Client: My target is phosphoserine phosphatase, with this sequence: MTEKLKCALIYDFDGTLAEGDCPEHGLMPALGISDTKAFWREVKRFAKADDGDEILSYMGLLAAKAANKKSEELSIENLKKHGATIPLFPGVTEWFTRINAWAHEQGLDPEHYILSSGLDGMIRGTAIGHEFRDIFACKYHYSADGKTAQWPAQAINYTTKTQFLFRINKGIHNSWDNVAVNHFIEQEERAVQFRHMIYFGDGDTDIPAMKMVRYQGGFSLAVFDQKKWGNPETQNKVGKLIAEERANYVVPANYEEGSQLDVTVKGLLQLFRRKR

My starting minibinder is: SRRRERIEEAAAAIEEEEEELEKDLKKLKKQAKKYGGGDPKMQARYRQSEEIYEEIIELAQQELALVLKEL

Where do they meet?

Consultant: Two binder helices lie against the target's C-terminal region. Binder positions run to 71, and every target residue I name is numbered above 200. The second helix covers a largely nonpolar patch around Tyr249, Gly267 and Leu271 and reaches Trp229. The first passes Gln260 and Val263. Binder glutamates pair with a basic edge formed by Arg273, Arg274 and Lys275. All structures and binding effects here are computed predictions, with no assay behind them.

Client: Should I expect histidine in place of Lys27 to boost binding?

Consultant: Yes, a large boost is predicted. The lysine, on the first helix, only grazes target Val263, whereas histidine hydrogen-bonds to the Gly258 backbone. Binder Arg45 and Gln48 also gain hydrogen bonds. The shorter, stiffer side chain may anchor the helix against that target loop. This becomes the working design.

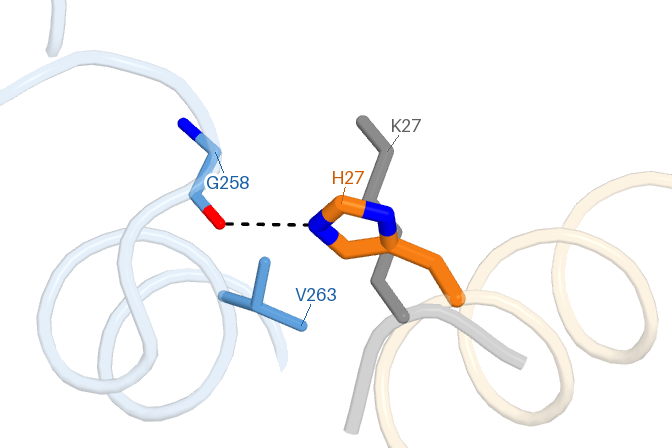
Histidine (orange) in place of Lys27 (gray), with target Gly258 and Val263 in blue. The close-ups each come from a single predicted structure, whose polar contacts are dashed; the text follows the consensus of the predictions, so the two can differ.

Client: What happens to binding with arginine in place of Leu28?

Consultant: It is predicted to drop sharply, so leucine stays. Leu28 rests against target Val263 from the first helix. The variant cannot be placed reliably, so its contacts are unknown, but a long, charged side chain plausibly suits that nonpolar spot poorly.

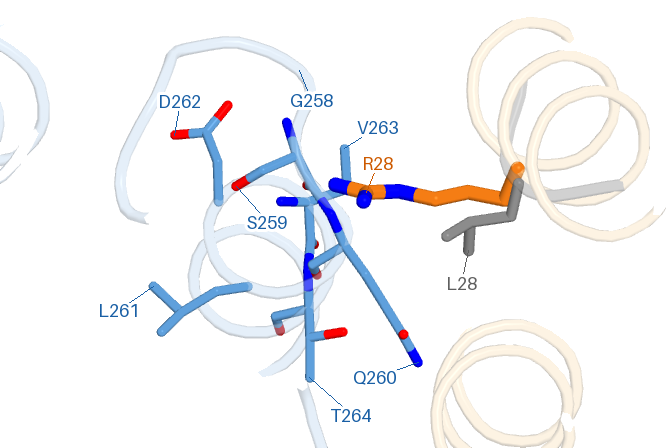
Arginine in place of Leu28, overlaid on the earlier design's pose beside target Gly258 through Thr264.

Client: Relative to the working design, is binding tighter or looser with threonine in place of Tyr46, valine in place of Ser49 and methionine in place of Glu55?

Consultant: Much looser, by prediction, so none is kept. Along the second helix, Tyr46 leans on target Gln260, Ser49 hydrogen-bonds to Gln260 and Thr264, and Glu55 touches Leu271 and pairs with Lys275. No dependable arrangement emerges for the variant. Losing the serine hydroxyl and the charge may matter, but the mutations cannot be judged separately.

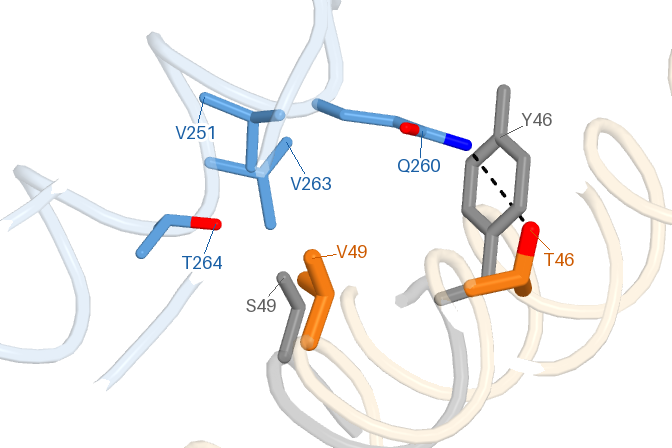
Valine in place of Ser49 and threonine in place of Tyr46, near target Gln260 and Thr264.

Client: How would binding shift if the binder took on methionine in place of Arg45?

Consultant: It is expected to strengthen, and the mutation is kept. This second-helix position gives up target Pro252 and a side-chain hydrogen bond to Gln260, retains Phe224 and Val250, and adds Val238. Those greasy neighbours probably prefer an uncharged side chain. Binder Asp39 and Lys41 also pick up Trp229.

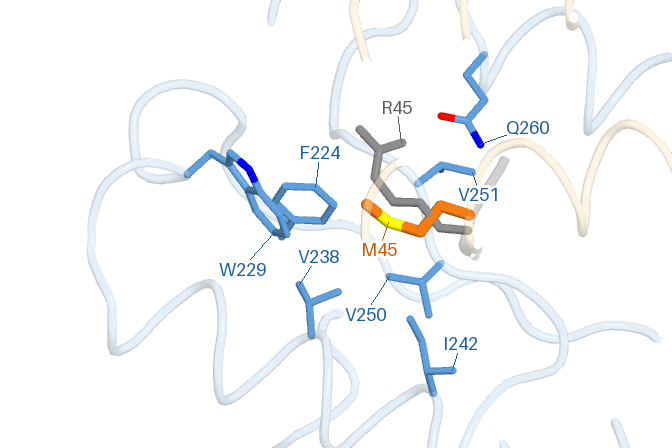
Methionine in place of Arg45, among target Phe224, Val238 and Val250.

Client: Suppose threonine were introduced in place of Tyr53. What would happen?

Consultant: Modelled binding would weaken greatly, so tyrosine remains. From the second helix, it lies over target Val263 and Gly267 and hydrogen-bonds to their backbones. Threonine hardly reaches Val263, and binder Ile52 and Glu55 lose Leu271. Glycine has no side chain, so covering it probably takes something as large as the ring.

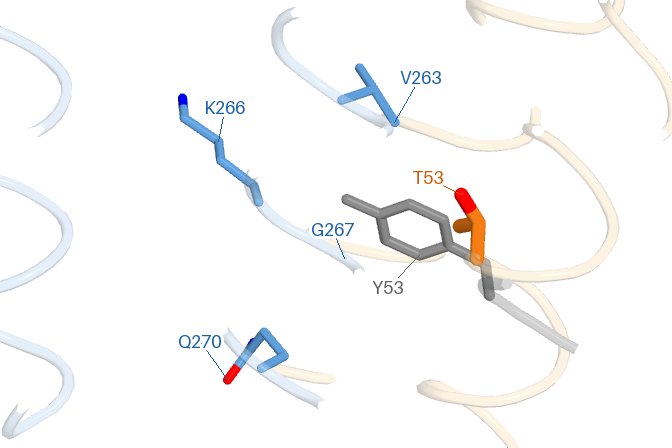
Threonine in place of Tyr53, facing target Val263 and Gly267.

Client: Would asparagine in place of Tyr46 help or hurt?

Consultant: Hurt, the prediction says, so it is dropped. Asparagine trades packing against target Gln260 for a hydrogen bond to it. Meanwhile, binder Met45 loses its backbone bond to Gln260, and Asp39 and Lys41 let go of Trp229. The ring may help seat this whole stretch.

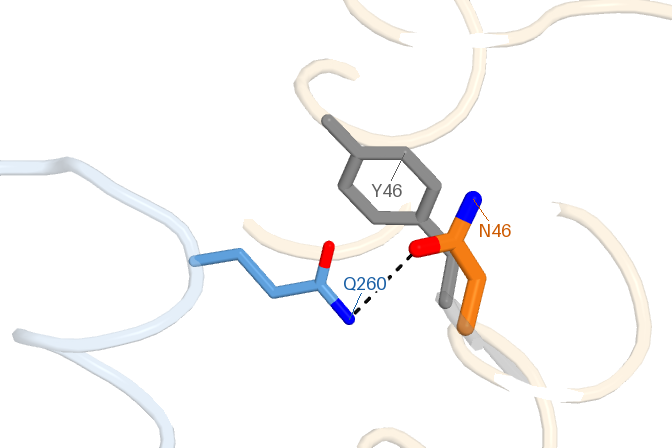
Asparagine in place of Tyr46, beside target Gln260.

Client: Should I expect glutamate in place of Leu21 to boost binding?

Consultant: No, expect essentially no change, and leucine stays. It only brushes target Gln270 and Arg274 from the first helix, while glutamate forms a salt bridge with Arg274. That arginine already pairs with binder Glu17 and Glu63, so another partner may add little.

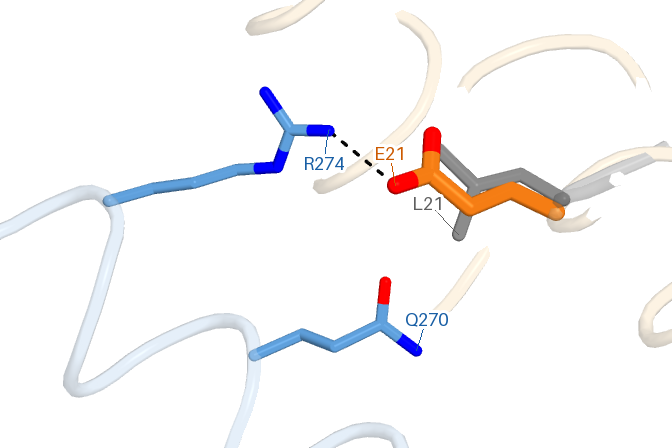
Glutamate in place of Leu21, near target Gln270 and Arg274.

Client: What happens with leucine in place of Tyr46, histidine in place of Gln48 and glutamine in place of Glu55?

Consultant: Predicted binding goes down, so the working design stands. Leu46 meets target Phe224 and makes a backbone hydrogen bond to Gln260, replacing the ring's packing there. His48 touches Ile242 but gives up Tyr249 and bonds to the Asn248 and Val250 backbones. Gln55 keeps Leu271, but the Lys275 salt bridge becomes a hydrogen bond. Any of these trades could be responsible.

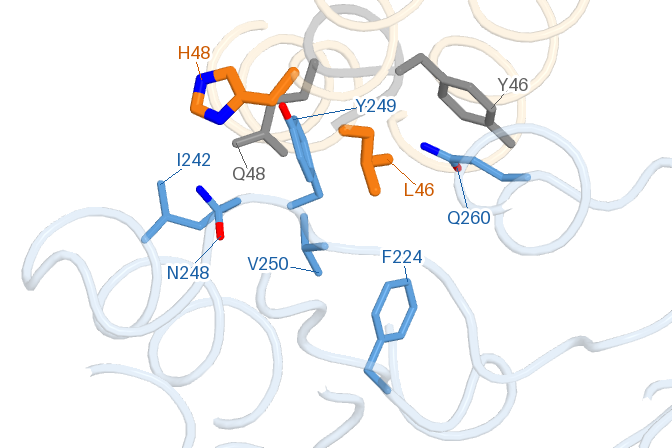
Histidine in place of Gln48 and leucine in place of Tyr46, with target Phe224, Ile242, Tyr249 and Gln260.

Client: Is the binder tighter or looser than the working design with glutamine in place of Glu63?

Consultant: Far looser, as modelled, so glutamate stays. Glu63, late in the second helix, forms a salt bridge with target Arg274, which glutamine merely skims. Since the two side chains are similar in size, the charge is probably what counts.

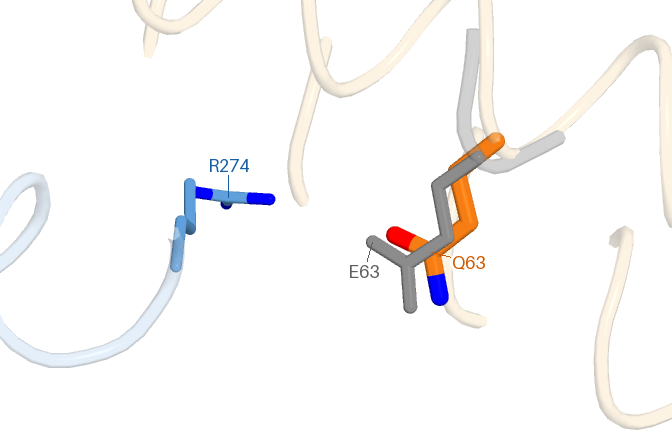
Glutamine in place of Glu63, beside target Arg274.

Client: How would binding shift with methionine in place of Gln31?

Consultant: It is predicted to strengthen, and methionine carries forward. This first-helix position exchanges a hydrogen bond to the target's Gly258 backbone for packing against Ser259 and Gln260, while binder His27 loses its packing on Gly258. Covering this loop may be worth more than a bond that water can also supply.

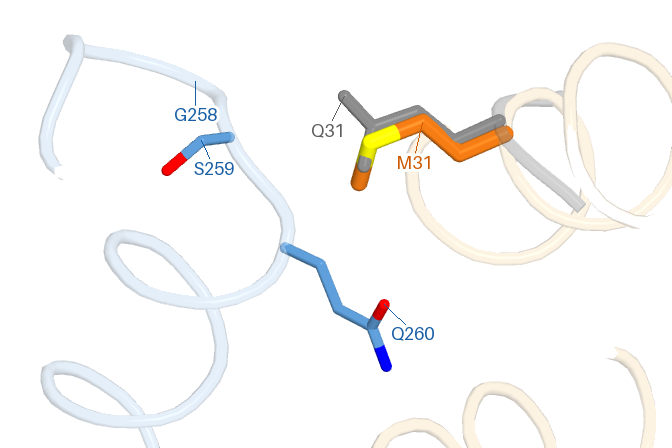
Methionine in place of Gln31, along target Gly258, Ser259 and Gln260.

Client: Suppose the binder had lysine in place of Met42, tyrosine in place of Ser49 and valine in place of Ile56. What then?

Consultant: Expect much weaker binding, so all three are set aside. Lys42 still touches target Trp229. Val56 keeps Leu271 and swaps Gly267 and Arg274 for Gln270. Tyr49 contacts Tyr249, Val251, Gln260 and the Val250 backbone, but serine's hydrogen bonds to Gln260 and Thr264 vanish. Binder Met45 also loses Val238 and its Gln260 bond. Crowding at position 49 is plausible, though this round does not isolate it.

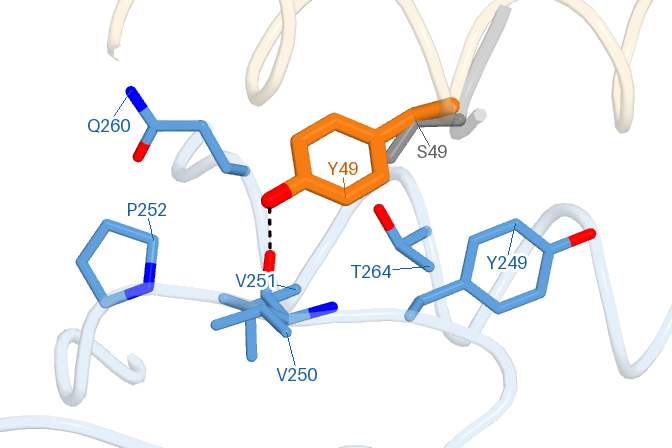
Tyrosine in place of Ser49, among target Tyr249, Val251, Gln260 and Thr264.

Client: Would arginine in place of Lys23 help or hurt?

Consultant: Neither, going by the prediction, so lysine remains. Neither side chain makes lasting contact with the target from this first-helix position, and the charge is unchanged.

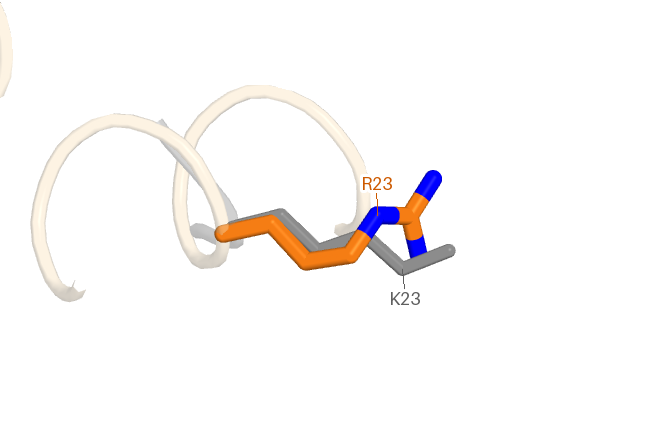
Arginine in place of Lys23, with no target residue near enough to draw.

Client: Should I expect a boost from asparagine in place of Asp24, leucine in place of Lys41 and valine in place of Ile56?

Consultant: Yes, a boost is predicted, and all three join the working design. On the first helix, Asn24 settles against target Val263, which aspartate only grazes. On the second, Leu41 adds Trp229 and Gln235 to lysine's Gly239 contact, and Val56 again trades Gly267 and Arg274 for Gln270. Binder Met45 also gains Trp229. Better nonpolar cover of that tryptophan may contribute, but the credit belongs to the set.

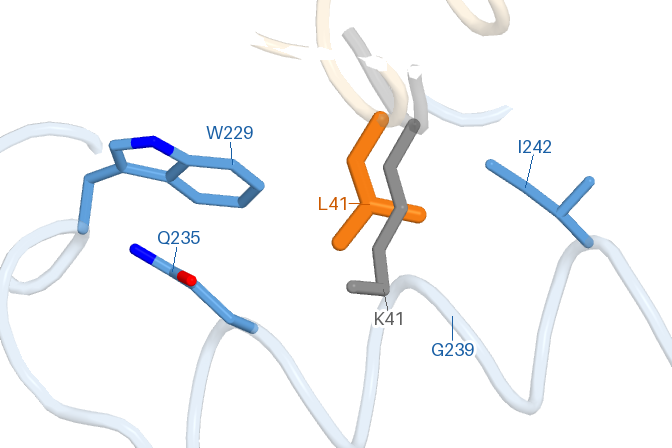
Leucine in place of Lys41, near target Trp229, Gln235 and Gly239.

Client: What happens with tryptophan in place of Glu17, glutamate in place of Asp39 and aspartate in place of Tyr46?

Consultant: Computed binding falls steeply, so none is adopted. Trp17, on the first helix, bonds to target Gln270 and lies against it and Arg274, but forfeits salt bridges to Arg273 and Arg274. In the binder's loop, Glu39 keeps the Trp229 hydrogen bond without the packing. Asp46 scarcely reaches Gln260. Losing the charge pairs and the tyrosine ring could both be costly.

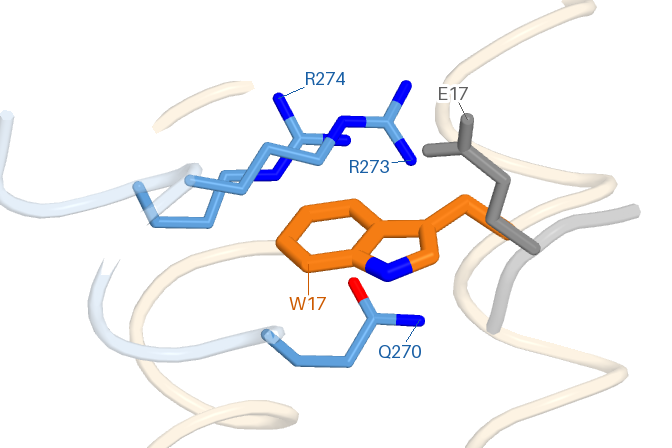
Tryptophan in place of Glu17, facing target Gln270, Arg273 and Arg274.

Client: With only lysine in place of Met42, is binding tighter or looser than in the working design?

Consultant: Neither; predicted affinity is about the same, and methionine stays. Both rest on target Trp229, lysine presumably through its hydrocarbon stem. With Val56 also tolerated in an improved design, suspicion for the earlier decline involving these two falls more heavily on Tyr49.

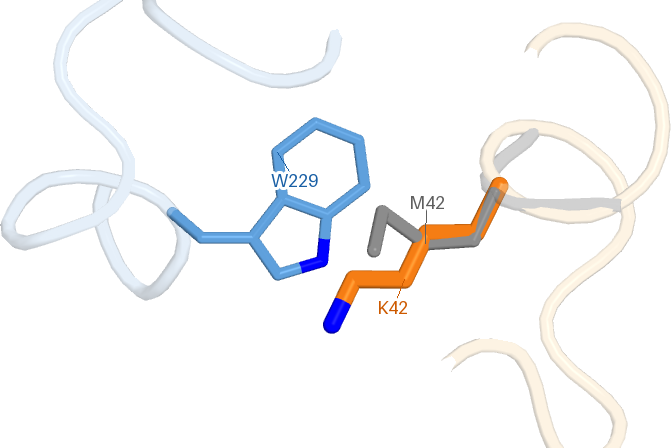
Lysine in place of Met42, beside target Trp229.

Client: Which design comes out best overall?

Consultant: The one carrying Asn24, His27, Met31, Leu41, Met45 and Val56. It is predicted to bind far better than the start, with a confidently modelled interface: SRRRERIEEAAAAIEEEEEELEKNLKHLKKMAKKYGGGDPLMQAMYRQSEEIYEEVIELAQQELALVLKEL

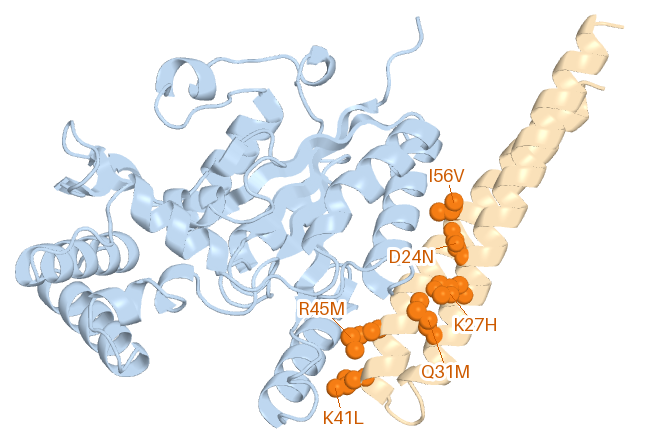
The final complex, with the target pale blue, the binder pale orange and side chains that differ from the start as orange spheres.

Client: So what does this target want from a binder?

Consultant: The predictions favor a nonpolar core with well-placed polar anchors. On the first helix, that means histidine at 27 for the target's Gly258 backbone, leucine at 28 on Val263, and methionine at 31 over Ser259 and Gln260. On the second, they favor methionine at 45 among Phe224, Val238 and Val250, tyrosines at 46 and 53, and a negative charge at 63 for Arg274. Leucine at 41, a small hydrogen-bonding serine at 49 and glutamates at 17 and 55 also look useful, though that evidence comes from combined mutations.

They argue against shrinking either tyrosine, putting arginine at 28, neutralizing Glu63 and, less certainly, adding bulk at 49. An extra salt bridge to the already paired Arg274, or a like-for-like swap away from the interface, is expected to bring little.